The target is molybdenum cofactor cytidylyltransferase from Xanthomonadales.

Target sequence: MPEPASARHGVIVLAAGRSRRLGQAKQLLTVDGETLVHRAVRLALQTGPADCVVVCGPEPGPVAASVADLACRCVTCADADAGLSASLRHGLRELDARCGGALVVLTDQPDLDAAHLQALRDTWREKPDCATASGYAGTLGVPALLPRSWFASLLEGTGDTGARELLRAGRDHVQVVLAPRLERDIDCPNDLE

Starting minibinder sequence: SSAELREAFMFRFRKGDEEADIRVYAPRTMPPAEVVRQMEDVSKWFYGPDVEIIEYWRVPYLQ

Modelled complex:
Amino acid sequence: MPEPASARHGVIVLAAGRSRRLGQAKQLLTVDGETLVHRAVRLALQTGPADCVVVCGPEPGPVAASVADLACRCVTCADADAGLSASLRHGLRELDARCGGALVVLTDQPDLDAAHLQALRDTWREKPDCATASGYAGTLGVPALLPRSWFASLLEGTGDTGARELLRAGRDHVQVVLAPRLERDIDCPNDLE
Amino acid sequence: SSAELREAFMFRFRKGDEEADIRVYAPRTMPPAEVVRQMEDVSKWFYGPDVEIIEYWRVPYLQ
């Protein structure tokens, strides 16, 4: 029975996305010699997680190579094209059962920093049965720390239920860490600055 | 510790006969008026356009 008293979290890095423009794996784009996926994992590891799962698309080799020096493990999500919810469910299935929550991180938020991820972790530790989400662009979103009490619902969904829908449905048990700068994402090379 | 300095708030919302509280953390550099503006937008996303922030207050920030 995975009911640890400690509030140990795991990390799920969603790295299965492709640029809509030509099908490129944008998580492999580089800024100053570092891939977006390497940066996301590096920042997330500064939260001290008990497990770190990188969810890759059907061709995981380049992503796995990019993060081979970091303390994470890559898993393949064959149906990643079905959307973020499919990748998230795959990561949840793979995450160490002892984790009391899952810190979900994207690769395409260039203004993400370790301090924000640490704030999500610290906030979640105060109320581990609540979700803790980033507030930006007038909404709540990822990065977010999802409590284990939500995992069954996320895993049993019909493929349409995503983290944002659970955040909205579970509103009485959500905490917010504001980070307006996370509104910017990367859609093309110009966004890398 | 090198943790980013933040303030914690509790926001109380009302929609019709229902009330709900959300704990909110913001960088200490963010003025409270901006925290309120951000939460006005978030609350409308959560509860719809007829929700109202009826009060907010600082709460202890644990380190």

However plausible, the structures and binding effects described here are computed predictions, not measurements.

## Mutant 1: Val24 to Gln

Swapping Val24 to Gln, in the binder's second strand, has a strongly negative predicted effect. The valine rests against the target's Val176 and Leu178, whereas the mutant cannot be placed on the target with any confidence. A polar amide probably suits this hydrophobic patch poorly. The starting sequence remains the working design.

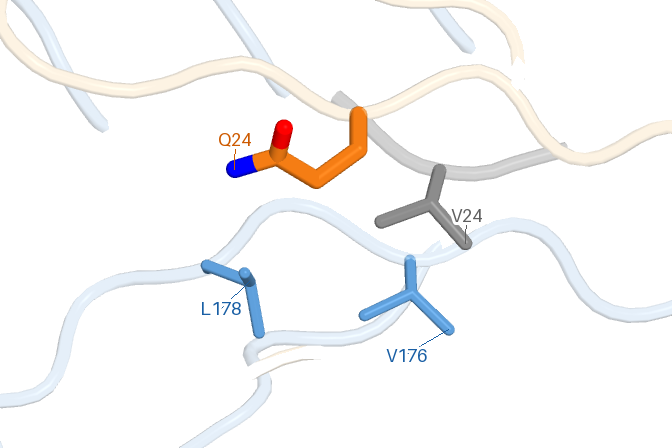
Binder Val24 to Gln, with the old side chain in gray, the new one in orange, and the target's Val176 and Leu178 in blue. In every panel, a dashed line is a polar contact in that particular model; the text counts only contacts that most of the models share.

## Mutant 2: Val24 to Leu

At the same binder position, Val24 to Leu underperforms badly in silico. Again no reliable pose emerges to compare with valine's fit against target Val176 and Leu178. Leucine is hydrophobic, so polarity cannot be the whole story. Both replacements are longer than valine and lack its strand-favoring beta branch, which suggests that size and shape matter here. Val24 stays.

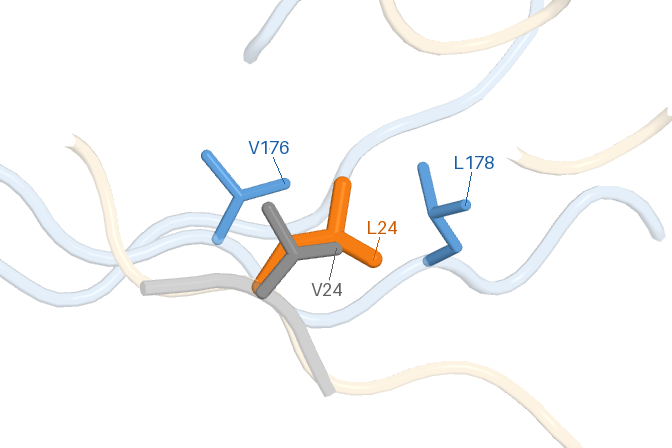
Binder Val24 to Leu, shown with target Val176 and Leu178.

## Mutant 3: Leu62 to Asn

Leu62 to Asn, in the binder's C-terminal loop, leaves predicted affinity about the same. The leucine lies against the target's Glu126, while the asparagine finds no lasting partner on the target. That contact appears to be dispensable, and the swap is not carried forward.

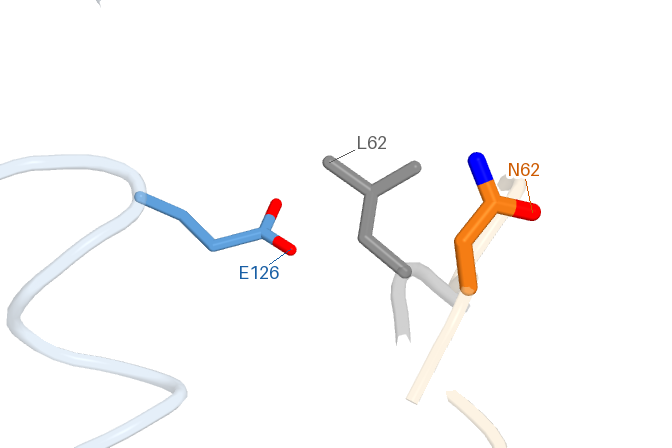
The binder's Leu62 to Asn swap, with the target's Glu126.

## Mutant 4: Asp41 to Pro

With Asp41 to Pro in the binder's helix, predicted affinity is higher. The aspartate only grazes Gly138 in a target loop, but the proline settles against it. Glycine has no side chain, so a compact, uncharged ring may cover its exposed backbone better than a carboxylate that prefers water. Proline often disrupts helices, yet any such cost seems to be outweighed here. Pro41 enters the working design.

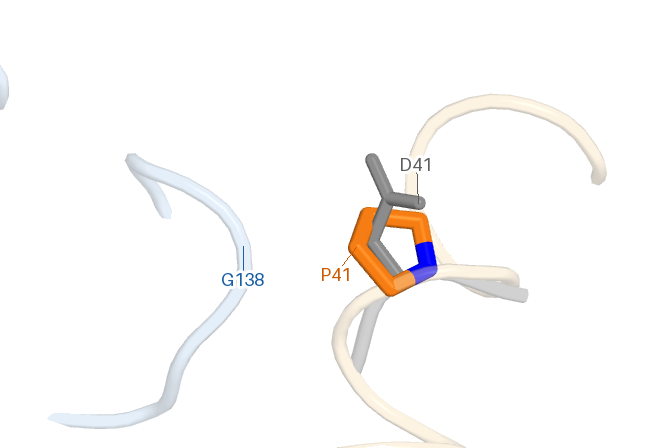
Asp41 to Pro on the binder, beside target Gly138.

## Mutant 5: Trp45 to Phe

The predicted effect of Trp45 to Phe, a turn further along the binder's helix, is negative. Both rings contact the target's Leu140, Arg164 and Arg168, and the backbone hydrogen bond to Arg168 survives. Phenylalanine, however, is smaller and has no ring NH, and it gives up both the packing and the hydrogen bond with target Thr139. The binder's Phe46 also loses touch with Arg168. These losses probably account for the result, and Trp45 is retained.

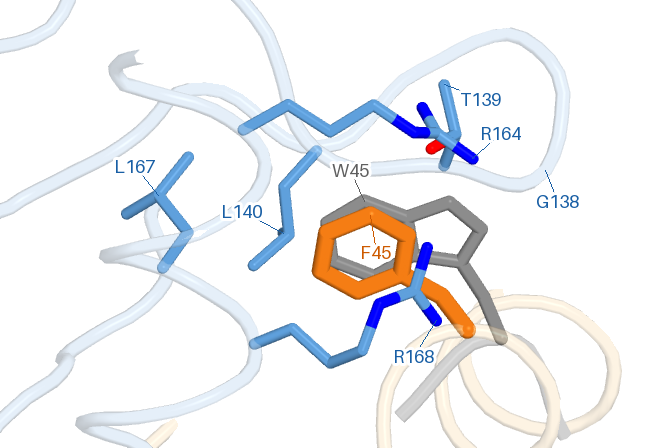
Binder Trp45 to Phe among target Gly138, Thr139, Leu140, Arg164, Leu167 and Arg168.

## Mutant 6: Pro41 to Arg

Changing the binder's Pro41 to Arg gives a mutant that underperforms the working design in silico. Arginine still lies against target Gly138, so contact alone does not explain the difference. Proline has now fared better than both an acidic and a basic residue, which suggests a preference for something compact and neutral at this spot. The working design keeps Pro41.

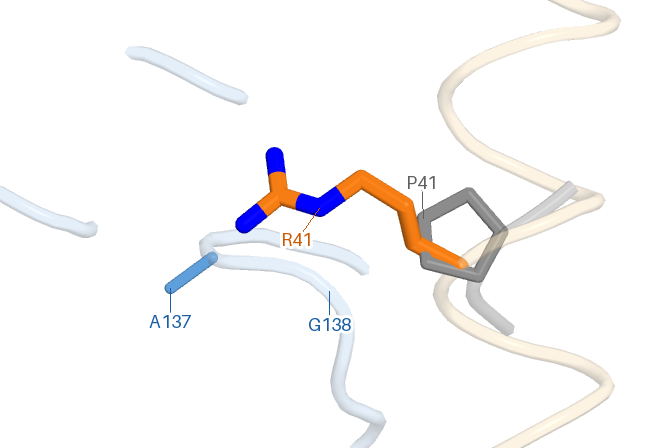
Binder Pro41 to Arg, with the target's Ala137 and Gly138.

## Mutant 7: Arg23 to Ile

Predicted affinity is lower after Arg23 to Ile, in the binder's second strand. The main-chain hydrogen bond with target Val176 persists, and the isoleucine adds packing against target Gln175. The contacts offer no clear reason for the decline, but they do show that an added contact need not improve a design. The swap is dropped.

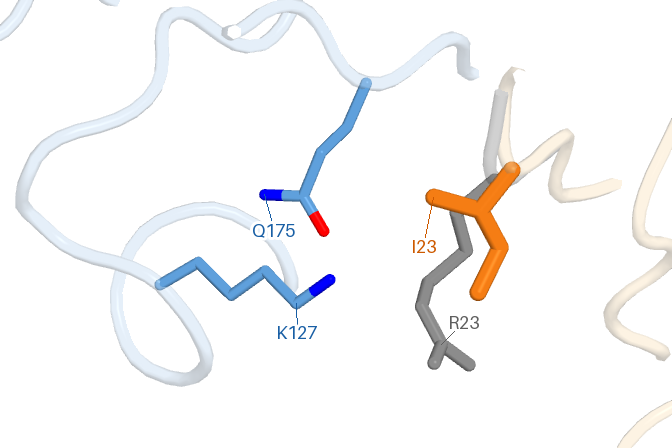
The binder's Arg23 to Ile swap, with target Lys127 and Gln175.

## Mutant 8: Phe46 to Leu

Phe46 to Leu, in the binder's helix, outperforms the working design in silico. The phenylalanine touches the target's Leu140, Arg168, Arg171 and Val174. Leucine keeps only Leu140 and Arg171, but gains a backbone hydrogen bond to Arg171. Elsewhere, binder Arg23 now meets target Gln175, and binder Arg6 comes near the similarly charged target Arg181.

A smaller hydrophobic side chain may let the helix seat itself more comfortably against Arg171. Leu46 joins Pro41 in the working design.

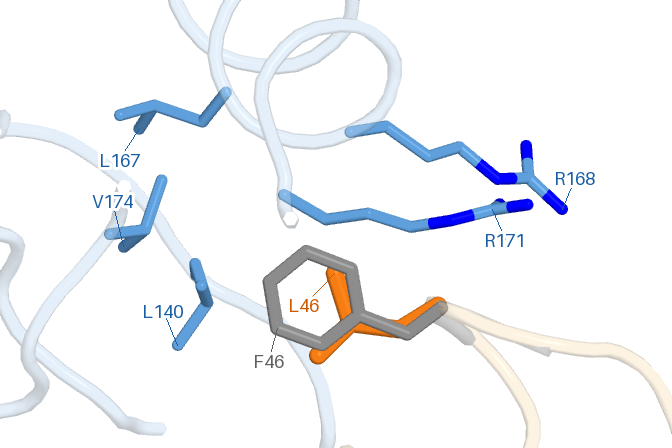
Binder Phe46 to Leu among target Leu140, Leu167, Arg168, Arg171 and Val174.

## Mutant 9: Val35 to Tyr

Earlier in the binder's helix, Val35 to Tyr has a negative predicted effect. Tyrosine presses against target Leu178, which the valine only brushes. The binder's Ala26 and Met30 also reach Leu178, but its Met39 loses that contact and its Arg23 leaves target Gln175. The bulky ring may be rearranging the surrounding packing at a net cost, though the mixed changes leave the cause uncertain. Val35 stays.

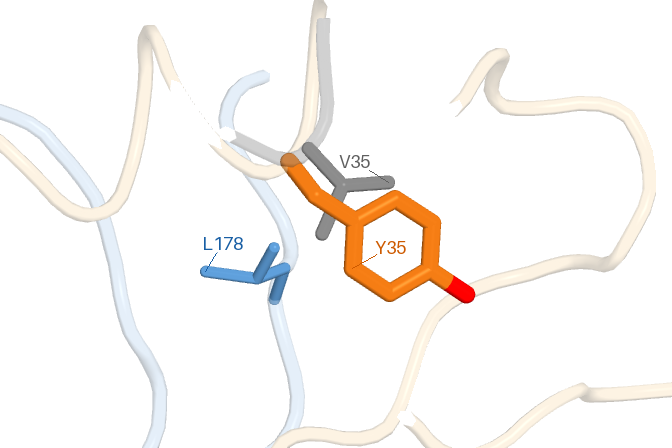
Val35 to Tyr on the binder, beside target Leu178.

## Mutant 10: Tyr47 to Gln

Predicted affinity is far lower with Tyr47 to Gln in the binder's helix. Like the tyrosine, glutamine lies against target Arg171, and it even adds a hydrogen bond to it. However, binder Leu46 loses both its packing and its backbone hydrogen bond with Arg171, and binder Arg23 parts from target Gln175.

Aromatic rings offer arginine a broad surface to rest on, so the tyrosine may hold Arg171 where Leu46 can engage it. The working design keeps Tyr47.

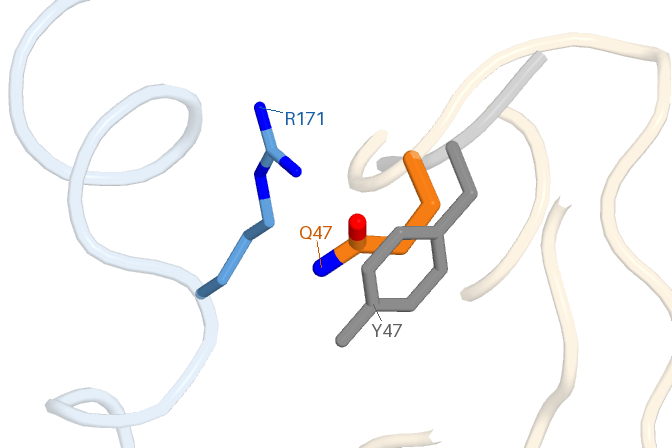
Binder Tyr47 to Gln, with the target's Arg171.

## Mutant 11: Ser2 to Met

The predicted effect of Ser2 to Met, in the binder's N-terminal loop, is roughly neutral. Serine's hydrogen bond to target Asp122 disappears, and methionine makes no consistent contact in its place. A hydrogen bond near a chain end, where water competes for it, is probably worth little. The swap is not adopted.

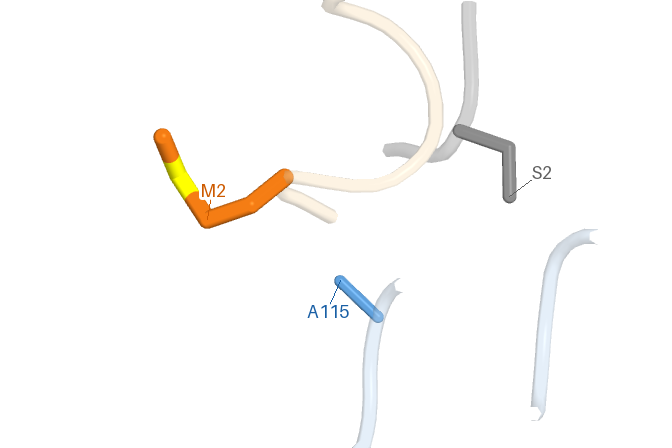
Binder Ser2 to Met, with the old binder overlaid on the new pose and target Ala115 drawn.

## Mutant 12: Tyr25 to Val

Swapping Tyr25 to Val in the binder's second strand has a positive predicted effect. Valine preserves the packing against target Thr123 and Val177, along with the main-chain hydrogen bonds to target Val176 and Leu178. The differences lie elsewhere: the binder's Ala26, Met30 and Val35 all close onto Leu178, while its Leu62 leaves target Glu126.

A small, beta-branched residue suits a strand and may allow the paired strands to sit together more snugly. Val25 is carried forward with Pro41 and Leu46.

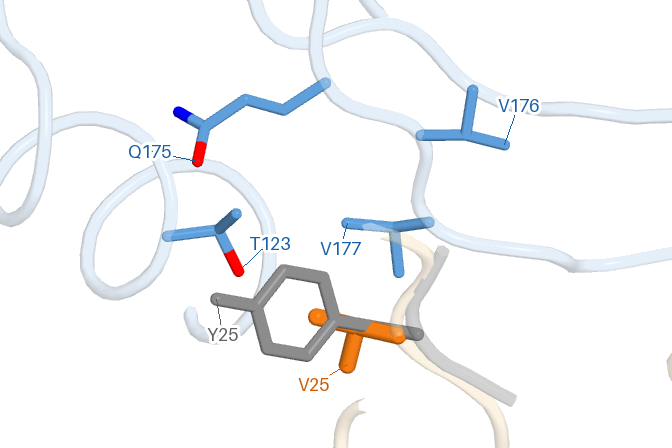
Binder Tyr25 to Val, with target Thr123, Gln175, Val176 and Val177.

## Mutant 13: Val42 to Ile

Val42 to Ile, in the binder's helix, performs about as well as the working design in silico. Isoleucine keeps valine's contacts with the target's Gly138, Thr139 and Leu140 and extends to Gly135, while binder Ala26 slips off target Leu178. There seems to be room for the extra carbon but no net benefit from it, so Val42 remains.

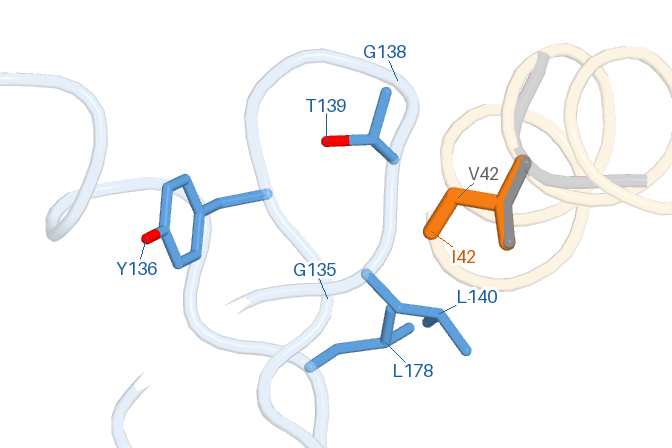
Binder Val42 to Ile among target Gly135, Tyr136, Gly138, Thr139, Leu140 and Leu178.

## Mutant 14: Val42 to Ser

At the same binder position, Val42 to Ser lowers predicted affinity. Serine trades the packing against target Gly138, Thr139 and Leu140 for a hydrogen bond to the Thr139 backbone. Binder Val24 also loses target Val176, and binder Met30 loses target Leu178. New polar links form at target Arg171: a salt bridge from binder Glu18, and a hydrogen bond from binder Tyr47 to its backbone.

These apparently do not repay the lost packing. As isoleucine is tolerated, the position likely needs a hydrophobic side chain, and Val42 is kept.

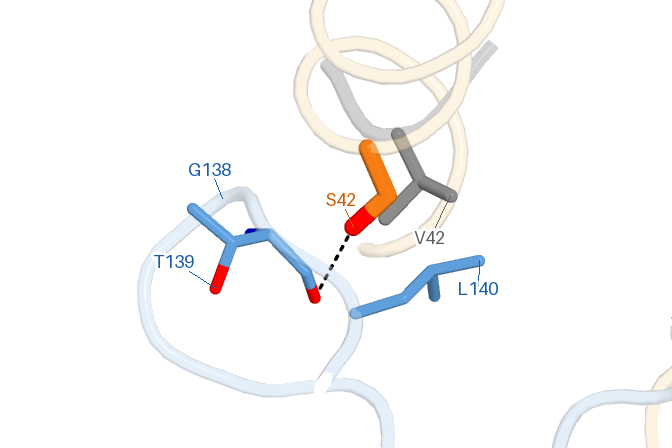
The binder's Val42 to Ser swap, with target Gly138, Thr139 and Leu140.

## Mutant 15: Pro27 to Trp

Predicted affinity is essentially unchanged by Pro27 to Trp in the binder's second strand. Proline only skims target Leu178, and tryptophan, for all its size, has no stable hold on the target. Binder Leu62 gains packing with target Asp122 and Glu126, plus a backbone hydrogen bond to the latter. Meanwhile, binder Val25 loses target Thr123, and binder Ala26 and Met30 lose Leu178. The gains and losses may cancel, and the swap is set aside.

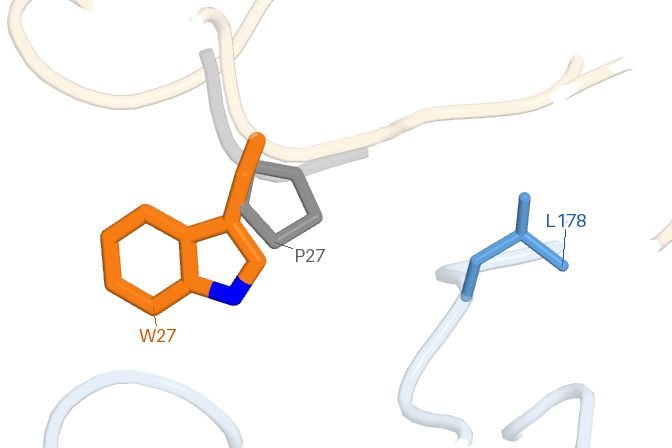
Pro27 to Trp on the binder, shown with target Leu178.

## Mutant 16: Arg23 to Pro

In the same binder strand, Arg23 to Pro comes out about level with the working design in silico. Arginine, which now leans on target Glu126, gives way to a proline against target Gln175. The main-chain hydrogen bond with target Val176 holds, presumably through the binder's carbonyl, since proline has no backbone NH. The contacts do not reveal why proline is tolerated when isoleucine underperforms in an earlier working design. Arg23 stays.

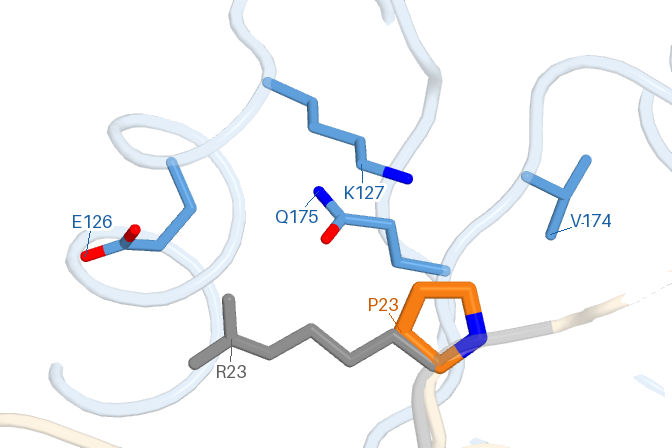
Binder Arg23 to Pro, with target Glu126, Lys127, Val174 and Gln175.

## The resulting design

The best design overall combines Tyr25 to Val, Asp41 to Pro and Phe46 to Leu. It far outperforms the starting sequence in silico, and its interface is modelled with confidence.

Final minibinder sequence: SSAELREAFMFRFRKGDEEADIRVVAPRTMPPAEVVRQMEPVSKWLYGPDVEIIEYWRVPYLQ

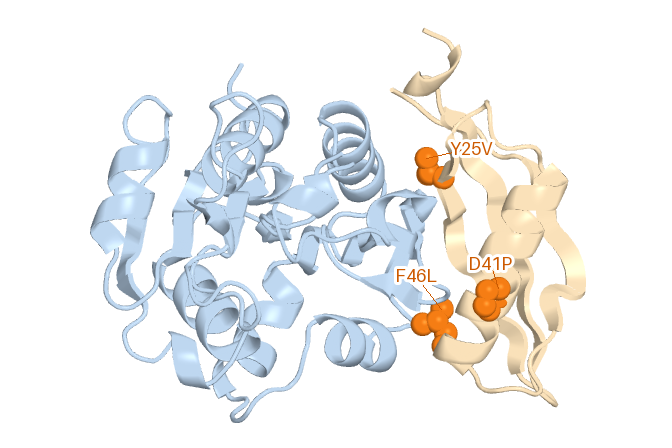
The whole final complex, with the target in pale blue, the binder in pale orange, and the side chains that differ from the start as orange spheres.

## What this target wants from a binder

The predictions favor a binder strand that pairs with the target's backbone at Val176 and Leu178 and carries small, beta-branched side chains. Valine is preferred over both glutamine and leucine at binder position 24, and over tyrosine at 25. In this arrangement the binder's Ala26, Met30, Val35 and Gln38 also gather around target Leu178.

They also favor a binder helix that covers the target's Gly138 to Leu140 stretch and its nearby Arg164, Arg168 and Arg171. On that helix, the preferred residues are a compact proline at 41, valine or isoleucine at 42, tryptophan at 45, leucine rather than phenylalanine at 46, and tyrosine at 47.

The predictions argue against charged residues at binder position 41, a bulky ring at 35 and isoleucine at 23. They likewise disfavor polar replacements for Val42 or Tyr47, even when these bring a new hydrogen bond. The swaps tried at binder positions 2, 27 and 62 make little difference, so predicted affinity appears to rest mainly on the close, largely hydrophobic fit of the strand and helix.